A nanobody against a bacterial anti-sigma factor antagonist

This site on a bacterial anti-sigma factor antagonist posed a mixed chemical problem: its helices placed flexible, positively charged lysines and arginines, which favor water, beside hydrophobic side chains, which favor burial.

Target sequence: MEVTTENENGTLIARAGGRIDGTNAAEFENAMQTAIGGTEGAVVLDCEELSYISSAGLRAILRIAKDLNRRAVKFVLCSLSDPIREVFQISGFDKIINIHANRSGAVSAVAS

Starting nanobody: EVQLVESGGGLVQAGGSLRLSCVASGIDVDDYVLAWYRQPPGNERDWVATILARSIGYADSVKGRFTVSRDNAKNTLYLQMNSLEPEDTATYYCWDFDNEIWGQGTLVTVSS

Predicted structure:
């Protein structure tokens, strides 16, 4: 599990790669919170390299989404594979977190 | 210890209304990602609605008829159910995503 970040015109782009499960969900959450810090710009979580997510990983994403929502910071996901998108849909997470097909769509959505 | 206790279920005629309550202890309802699920007789639990900070998401089947709210002073999550249909018959559960805790459920029966 690896998290890398870049800044694109005030938007934080975090890329999550590999597997997020009960053994590393806390590490993932900590890496995200460190990267987010006190950012006032939008946050995009790019999941193109994400192959698997467990319930613990979903909870970590929900906690991040909750914190950013309270701060009025836009938070979106993008590039979910079909299996992972299905997990979000079954839990209703796609109704409370905006998910885009790709990075360019996500960046455009938070720029508006 | 985290506990969720649902109440307010009962028998109601089609077209009627009910308000379900989920009283929380061990957590604050405005600090956690909470959801309503329901389990129709002989079926799996279905997602109904989730509240995440200031955002609320609804399943398509209940959107426009059900409303989630909370009362922080009473530490209670509500599900207002209007225009009830026989297909809404189910045991309704409150769920805490962070702690993975279910309540015991409250039965709603909608008669034609």
């Amino acid at each position: 599990m690896e998290v890398t970040t870049e800044n694109e015109n005030g938007t934080l782009i975090a890329r999550a790669g590999g597997r997020i499960d009960g053994t590393n969900a806390a590490e993932f959450e900590n890496a995200m919170q460190t990267a987010i810090g006190g950012t006032e710009g939008a946050v995009v979580l790019d999941c193109e390299e994400l192959s698997y997510i467990s319930s613990a990983g979903l909870r970590a994403i929900l906690r991040i989404a909750k914190d950013l929502n309270r701060r009025a910071v836009k938070f979106v996901l993008c590039s979910l594979s079909d299996p992972i998108r299905e997990v979000f849909q079954i839990s209703g997470f796609d109704k409370i977190i905006n998910i885009h097909a790709n990075r360019s769509g996500a960046v455009s959505a938070v720029a508006s | 210890e985290v506990q969720l206790v649902e109440s307010g279920g009962g028998l109601v005629q089609a077209g009627g209304s009910l308000r379900l309550s989920c009283v929380a202890s061990g957590i604050d309802v405005d600090d956690y990602v909470l959801a309503w699920y329901r389990q129709p007789p002989g079926n799996e639990r279905d997602w109904v609605a989730t509240i995440l900070a200031r955002s609320i998401g609804y399943a398509d089947s209940v959107k426009g008829r059900f409303t989630v709210s909370r009362d922080n002073a009473k530490n209670t999550l509500y599900l207002q159910m209007n225009s009830l249909e026989p297909e809404d018959t189910a045991t309704y559960y409150c769920w805490d995503f962070d702690n993975e805790i279910w309540g015991q459920g409250t039965l709603v029966t909608v008669s034609s």

All structures and changes in binding were computed, not measured. Numbering runs sequentially along each chain and follows no antibody scheme. Each variant was made from, and compared with, the best design so far, called the baseline.

The first substitution was phenylalanine 97 to tryptophan in CDR3, where the ring lay against target Leu62 and Phe93. The variant ranked better and became the baseline. Trp97 kept both contacts and added target Ser91, probably because its larger ring covered more of the patch.

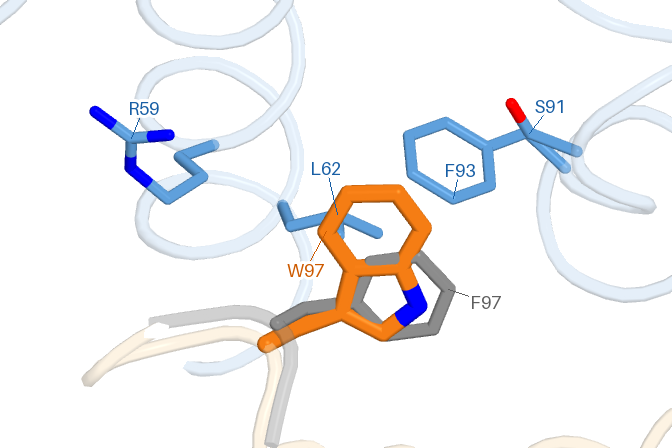
Phenylalanine 97 to tryptophan, with the old side chain gray, the new one orange, and target residues, including Leu62, Ser91 and Phe93, blue. Only one of the repeated predictions is pictured each time, with dashes for its possible hydrogen bonds; only those that persist from model to model count as bonds in the text.

Serine 55 to lysine in CDR2 came with aspartate 98 to serine in CDR3. The old serine hydrogen-bonded to target Asn69, and the aspartate formed a salt bridge with target Lys66. The predicted loss was large. No reliable pose emerged, though added positive charge may have disfavored this basic surface.

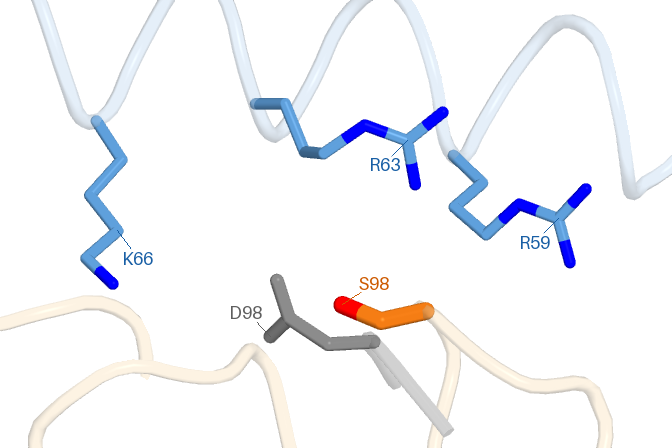
Aspartate 98 to serine, near target Arg59, Arg63 and Lys66.

Isoleucine 56 to threonine altered a CDR2 residue that grazed target Ile96, while tryptophan 97 to phenylalanine shrank the ring on target Leu62, Ser91 and Phe93. The variant ranked worse. Thr56 brushed target Lys95 and Ile96, and Phe97 missed Ser91, so undoing the first substitution was the likely cause.

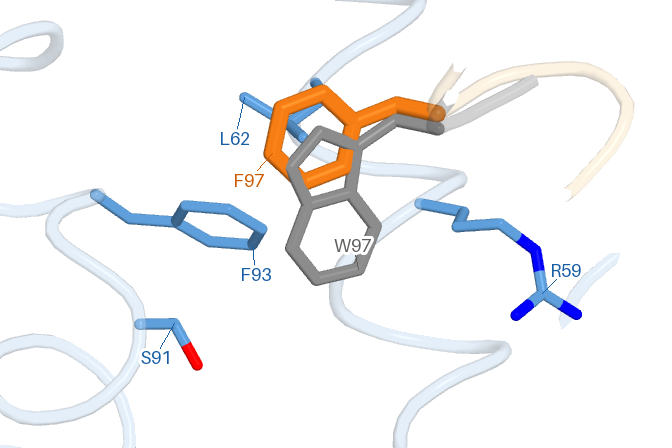
Tryptophan 97 to phenylalanine, beside target Leu62, Ser91 and Phe93.

In CDR1, tyrosine 32 to tryptophan accompanied valine 33 to asparagine. The tyrosine skimmed target Lys66, and the valine rested on target Leu62 and Lys66. The modelled interaction weakened. Trp32 stayed peripheral and Asn33 kept only Leu62, suggesting that a polar amide suited this spot less than valine.

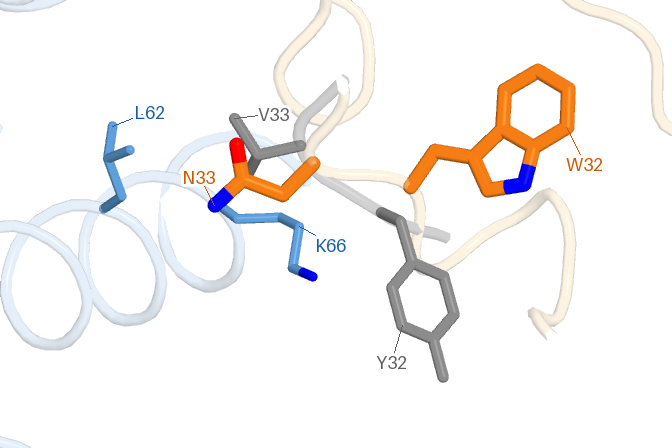
Tyrosine 32 to tryptophan and valine 33 to asparagine, with target Leu62 and Lys66.

Tyrosine 58 to alanine removed a CDR2 ring that hardly reached target Lys95. A predicted loss followed. That faint contact remained, but binder Trp47 and Trp97 both left target Ser91, so the ring may have supported the interface indirectly.

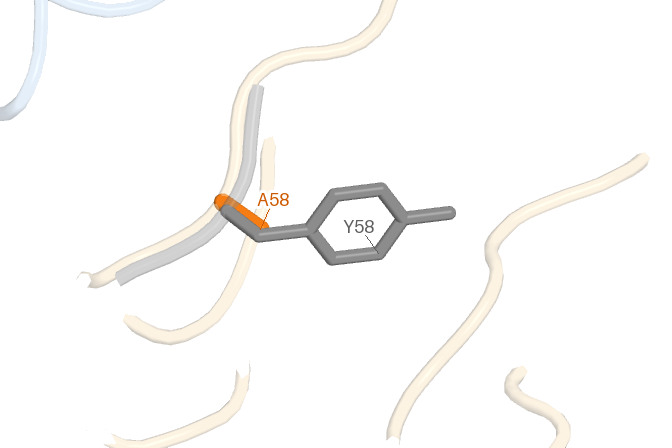
Tyrosine 58 to alanine, with no target residue close enough to draw.

Tryptophan 97 to aspartate and aspartate 98 to tryptophan exchanged the ring on target Leu62, Ser91 and Phe93 with the acid paired to target Lys66. This ranked far worse. Asp97 met target Arg59, and Trp98 lay along target Arg63 and Lys66. Composition was unchanged, so placement evidently mattered.

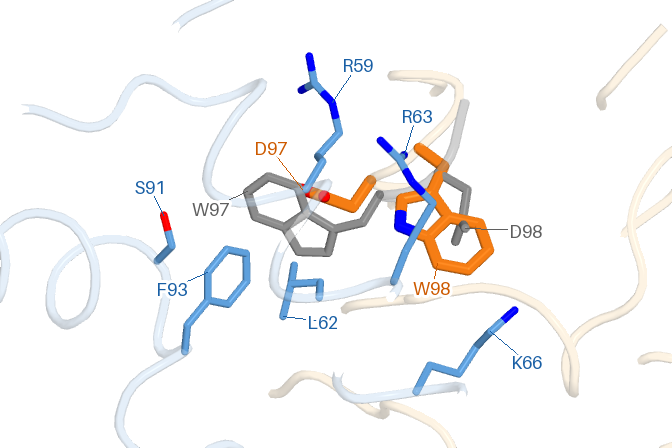
Tryptophan 97 to aspartate and aspartate 98 to tryptophan, among target Arg59, Leu62, Arg63, Lys66 and Phe93.

Aspartate 31 to glutamate in CDR1 and aspartate 98 to threonine changed the acids bridging to target Arg70 and Lys66, respectively. The modelled interaction became much weaker. Glu31 bridged to both, while Thr98 only grazed target Arg59 and Arg63. The new bridge apparently could not compensate, although neither substitution was tested alone.

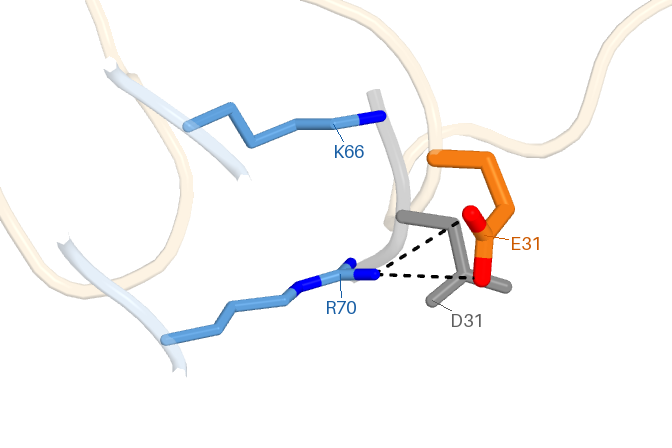
Aspartate 31 to glutamate, near target Lys66 and Arg70.

Leucine 52 to phenylalanine enlarged a CDR2 residue nestled among target Ala65, Lys66, Asn69 and Ile96. It ranked worse. Both Phe52 and binder Ala53 lost their packing against Asn69, suggesting that the rigid ring fitted poorly.

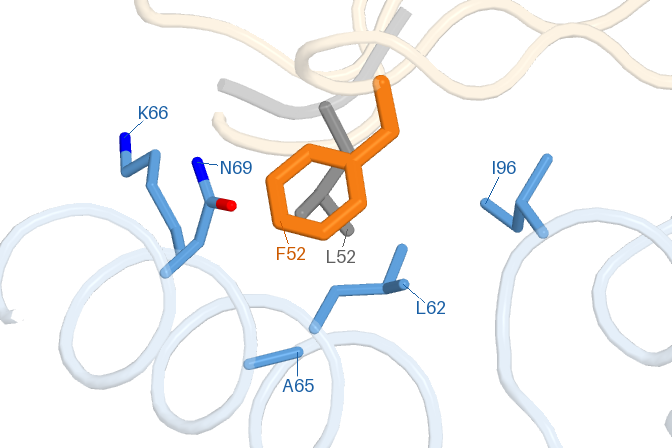
Leucine 52 to phenylalanine, among target Ala65, Lys66, Asn69 and Ile96.

Tyrosine 32 to asparagine and isoleucine 56 to threonine replaced residues in light contact with target Lys66 and Ile96, respectively. The pair gave a predicted gain and was carried forward. Both stayed peripheral, with Thr56 also brushing target Lys95, so the contacts did not explain the result.

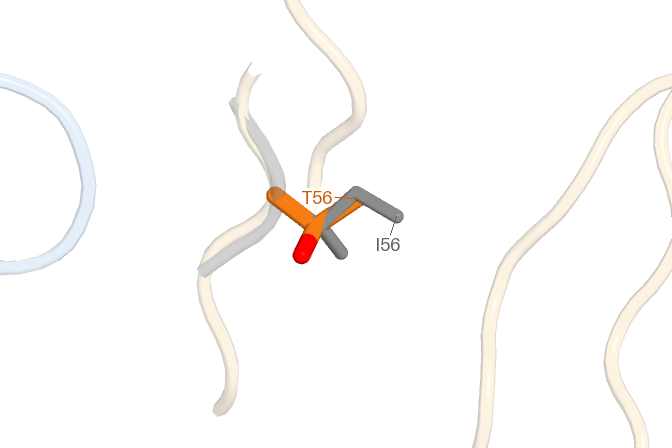
Isoleucine 56 to threonine, with no target residue near enough to show.

In CDR2, glycine 57 to serine joined tyrosine 58 to lysine. Both old residues skimmed target Lys95, and the glycine also Ile96. The variant ranked worse. Ser57 pressed against both and hydrogen-bonded to the Lys95 backbone, but Lys58 held no lasting contact. As with alanine, losing the ring may have been costly.

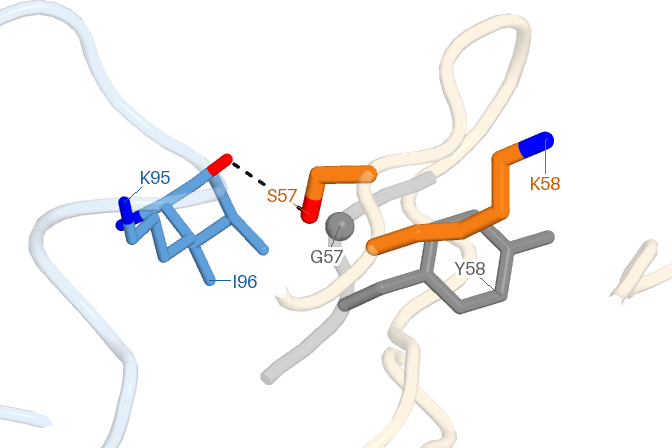
Glycine 57 to serine and tyrosine 58 to lysine, beside target Lys95 and Ile96.

Serine 55 to alanine removed the hydroxyl bonded to target Asn69. The ranking was essentially unchanged, and the baseline stayed. Ala55 only brushed Asn69, implying that the hydrogen bond contributed little, perhaps because water could replace it.

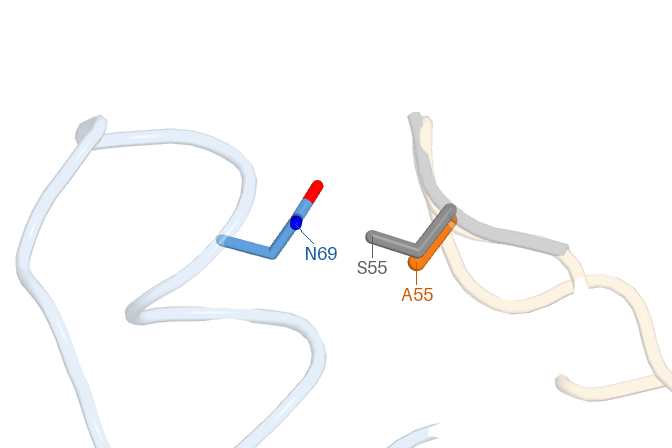
Serine 55 to alanine, next to target Asn69.

Aspartate 28 to threonine, at a CDR1 position without steady target contact, came with aspartate 98 to glutamate. Asp98 had a backbone hydrogen bond with target Arg63 and a bridge to target Lys66. The modelled interaction strengthened, and both substitutions entered the baseline. Glu98 kept the bridge and lay against Arg63. Its extra reach may have helped, but Thr28 could also have contributed.

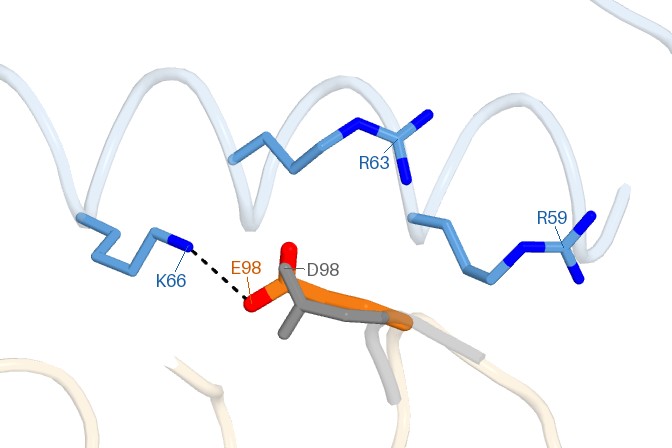
Aspartate 98 to glutamate, with target Arg59, Arg63 and Lys66.

Aspartate 31 to asparagine and serine 55 to glycine replaced the partners of target Arg70 and Asn69, respectively. The result was a predicted loss. Asn31 kept a backbone hydrogen bond with target Lys66 but lost the salt bridge, and Gly55 disengaged. Since alanine had been tolerated at 55, the missing charge seemed the likelier cause, though glycine could have loosened the loop.

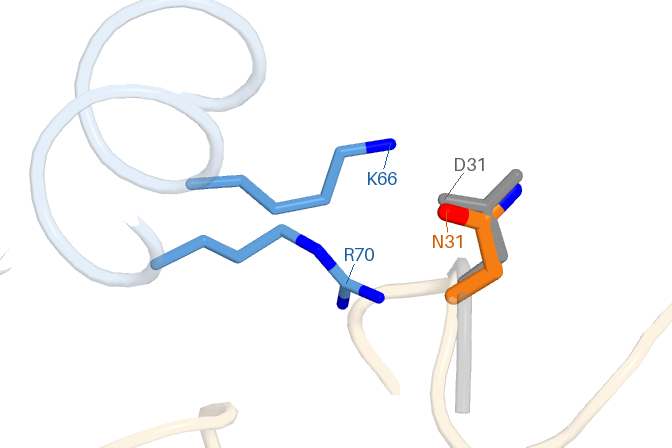
Aspartate 31 to asparagine, beside target Lys66 and Arg70.

Leucine 52 to tyrosine was paired with arginine 54 to tyrosine in CDR2. The leucine sat among target Ala65, Lys66, Asn69 and Ile96, and the arginine had a backbone hydrogen bond with Asn69. The variant ranked far worse. Tyr52 kept only Lys66 and Ile96, and Tyr54 found no stable partner, again consistent with a poor fit for rings at 52.

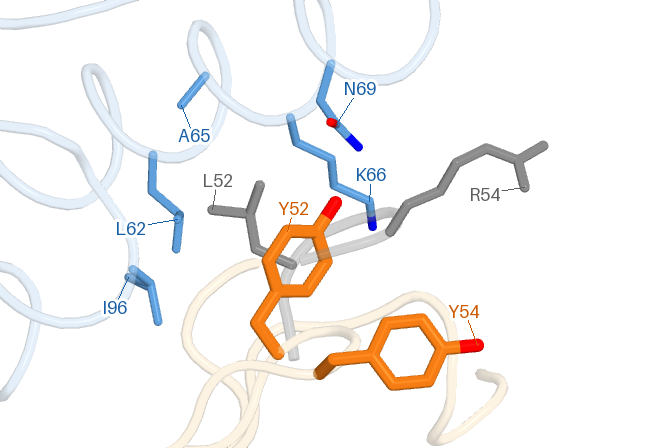
Leucine 52 and arginine 54 to tyrosine, near target Ala65, Lys66, Asn69 and Ile96.

Aspartate 31 to tyrosine and glycine 57 to aspartate changed the acid bridging to target Arg70 and the residue skimming target Lys95 and Ile96. A large predicted loss resulted. Tyr31 leaned on target Lys66 without that bridge, Asp57 grazed target Asn98, and binder Asp60 lost its bridge to Lys95. A new bridge from binder Asp30 to Arg70 apparently could not offset these changes.

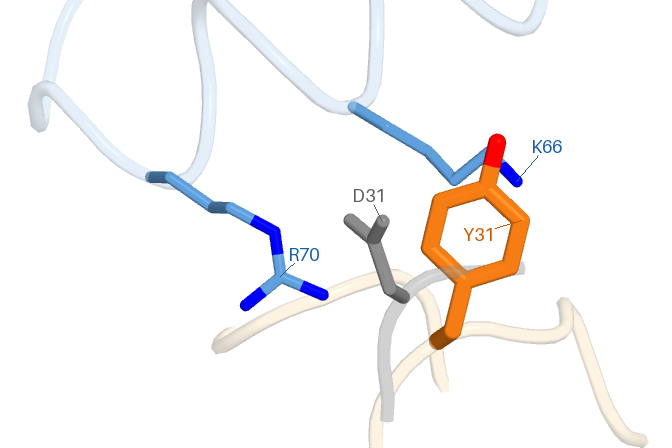
Aspartate 31 to tyrosine, with target Lys66 and Arg70.

Glutamate 98 to tyrosine replaced the acid that rested on target Arg63 and bridged to target Lys66. It ranked about the same, so glutamate stayed. Tyr98 kept the Arg63 contact, while binder Asp30 and Asn32 replaced binder Asp31 in backbone hydrogen bonding with Lys66. The charge at 98 thus seemed dispensable when other contacts compensated.

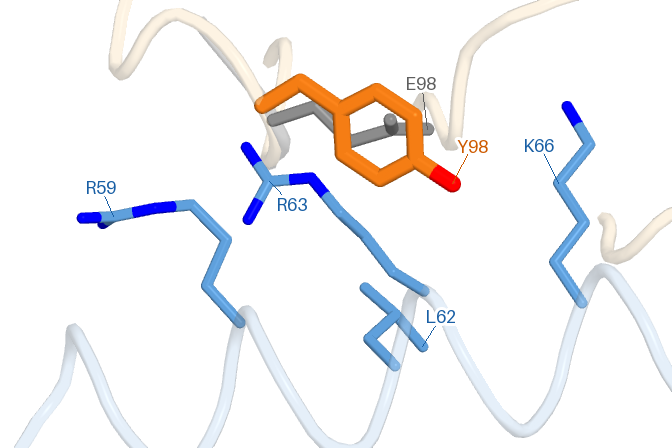
Glutamate 98 to tyrosine, among target Arg59, Leu62, Arg63 and Lys66.

Leucine 52 to arginine and glycine 57 to glutamate placed charges where the binder met target Ala65, Lys66, Asn69 and Ile96 and skimmed target Lys95. The variant ranked far worse. It could not be placed reliably, but arginine plausibly suited neither the snug space nor the neighboring Lys66.

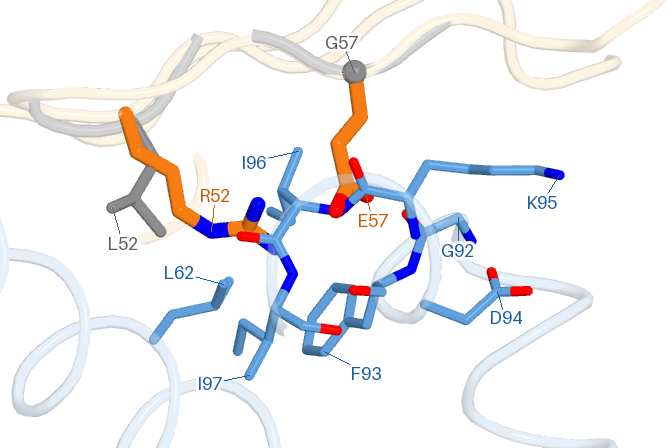
Leucine 52 to arginine and glycine 57 to glutamate, laid onto the earlier design's pose near target Leu62, Phe93, Lys95 and Ile96.

The best design overall carried Thr28, Asn32, Thr56, Trp97 and Glu98. It ranked far better than the start, and its interface was predicted with confidence.

Final nanobody: EVQLVESGGGLVQAGGSLRLSCVASGITVDDNVLAWYRQPPGNERDWVATILARSTGYADSVKGRFTVSRDNAKNTLYLQMNSLEPEDTATYYCWDWENEIWGQGTLVTVSS

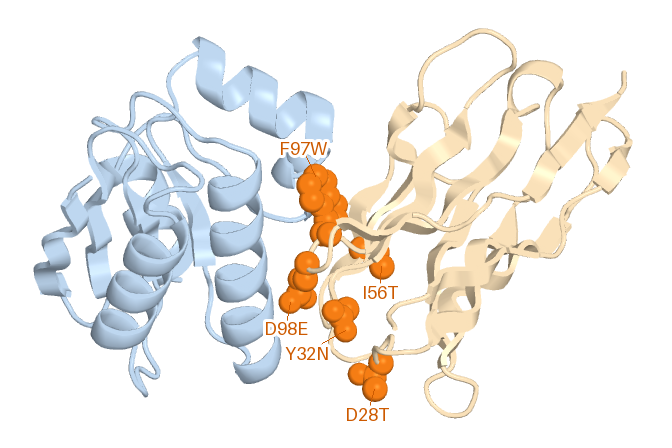
The final complex, with the target pale blue, the binder pale orange and the substituted side chains as orange spheres.

The predictions favored well-fitted hydrophobic side chains bordered by acids. In the binder, that meant tryptophan at 97 against target Leu62, Ser91 and Phe93, leucine at 52 between target Ala65 and Ile96, tyrosine at 58, and probably valine at 33. Aspartate appeared preferred at 31, facing target Arg70, while 98 accepted glutamate or tyrosine lying along target Arg63. Binder Trp47, Asp60 and Glu100 also contacted the target but were never varied, and the hydroxyl at 55 seemed optional. The predictions disfavored rings or arginine at 52, smaller residues at 97, and removal of the ring at 58 or the charge at 31, although several of these lessons rested on paired substitutions.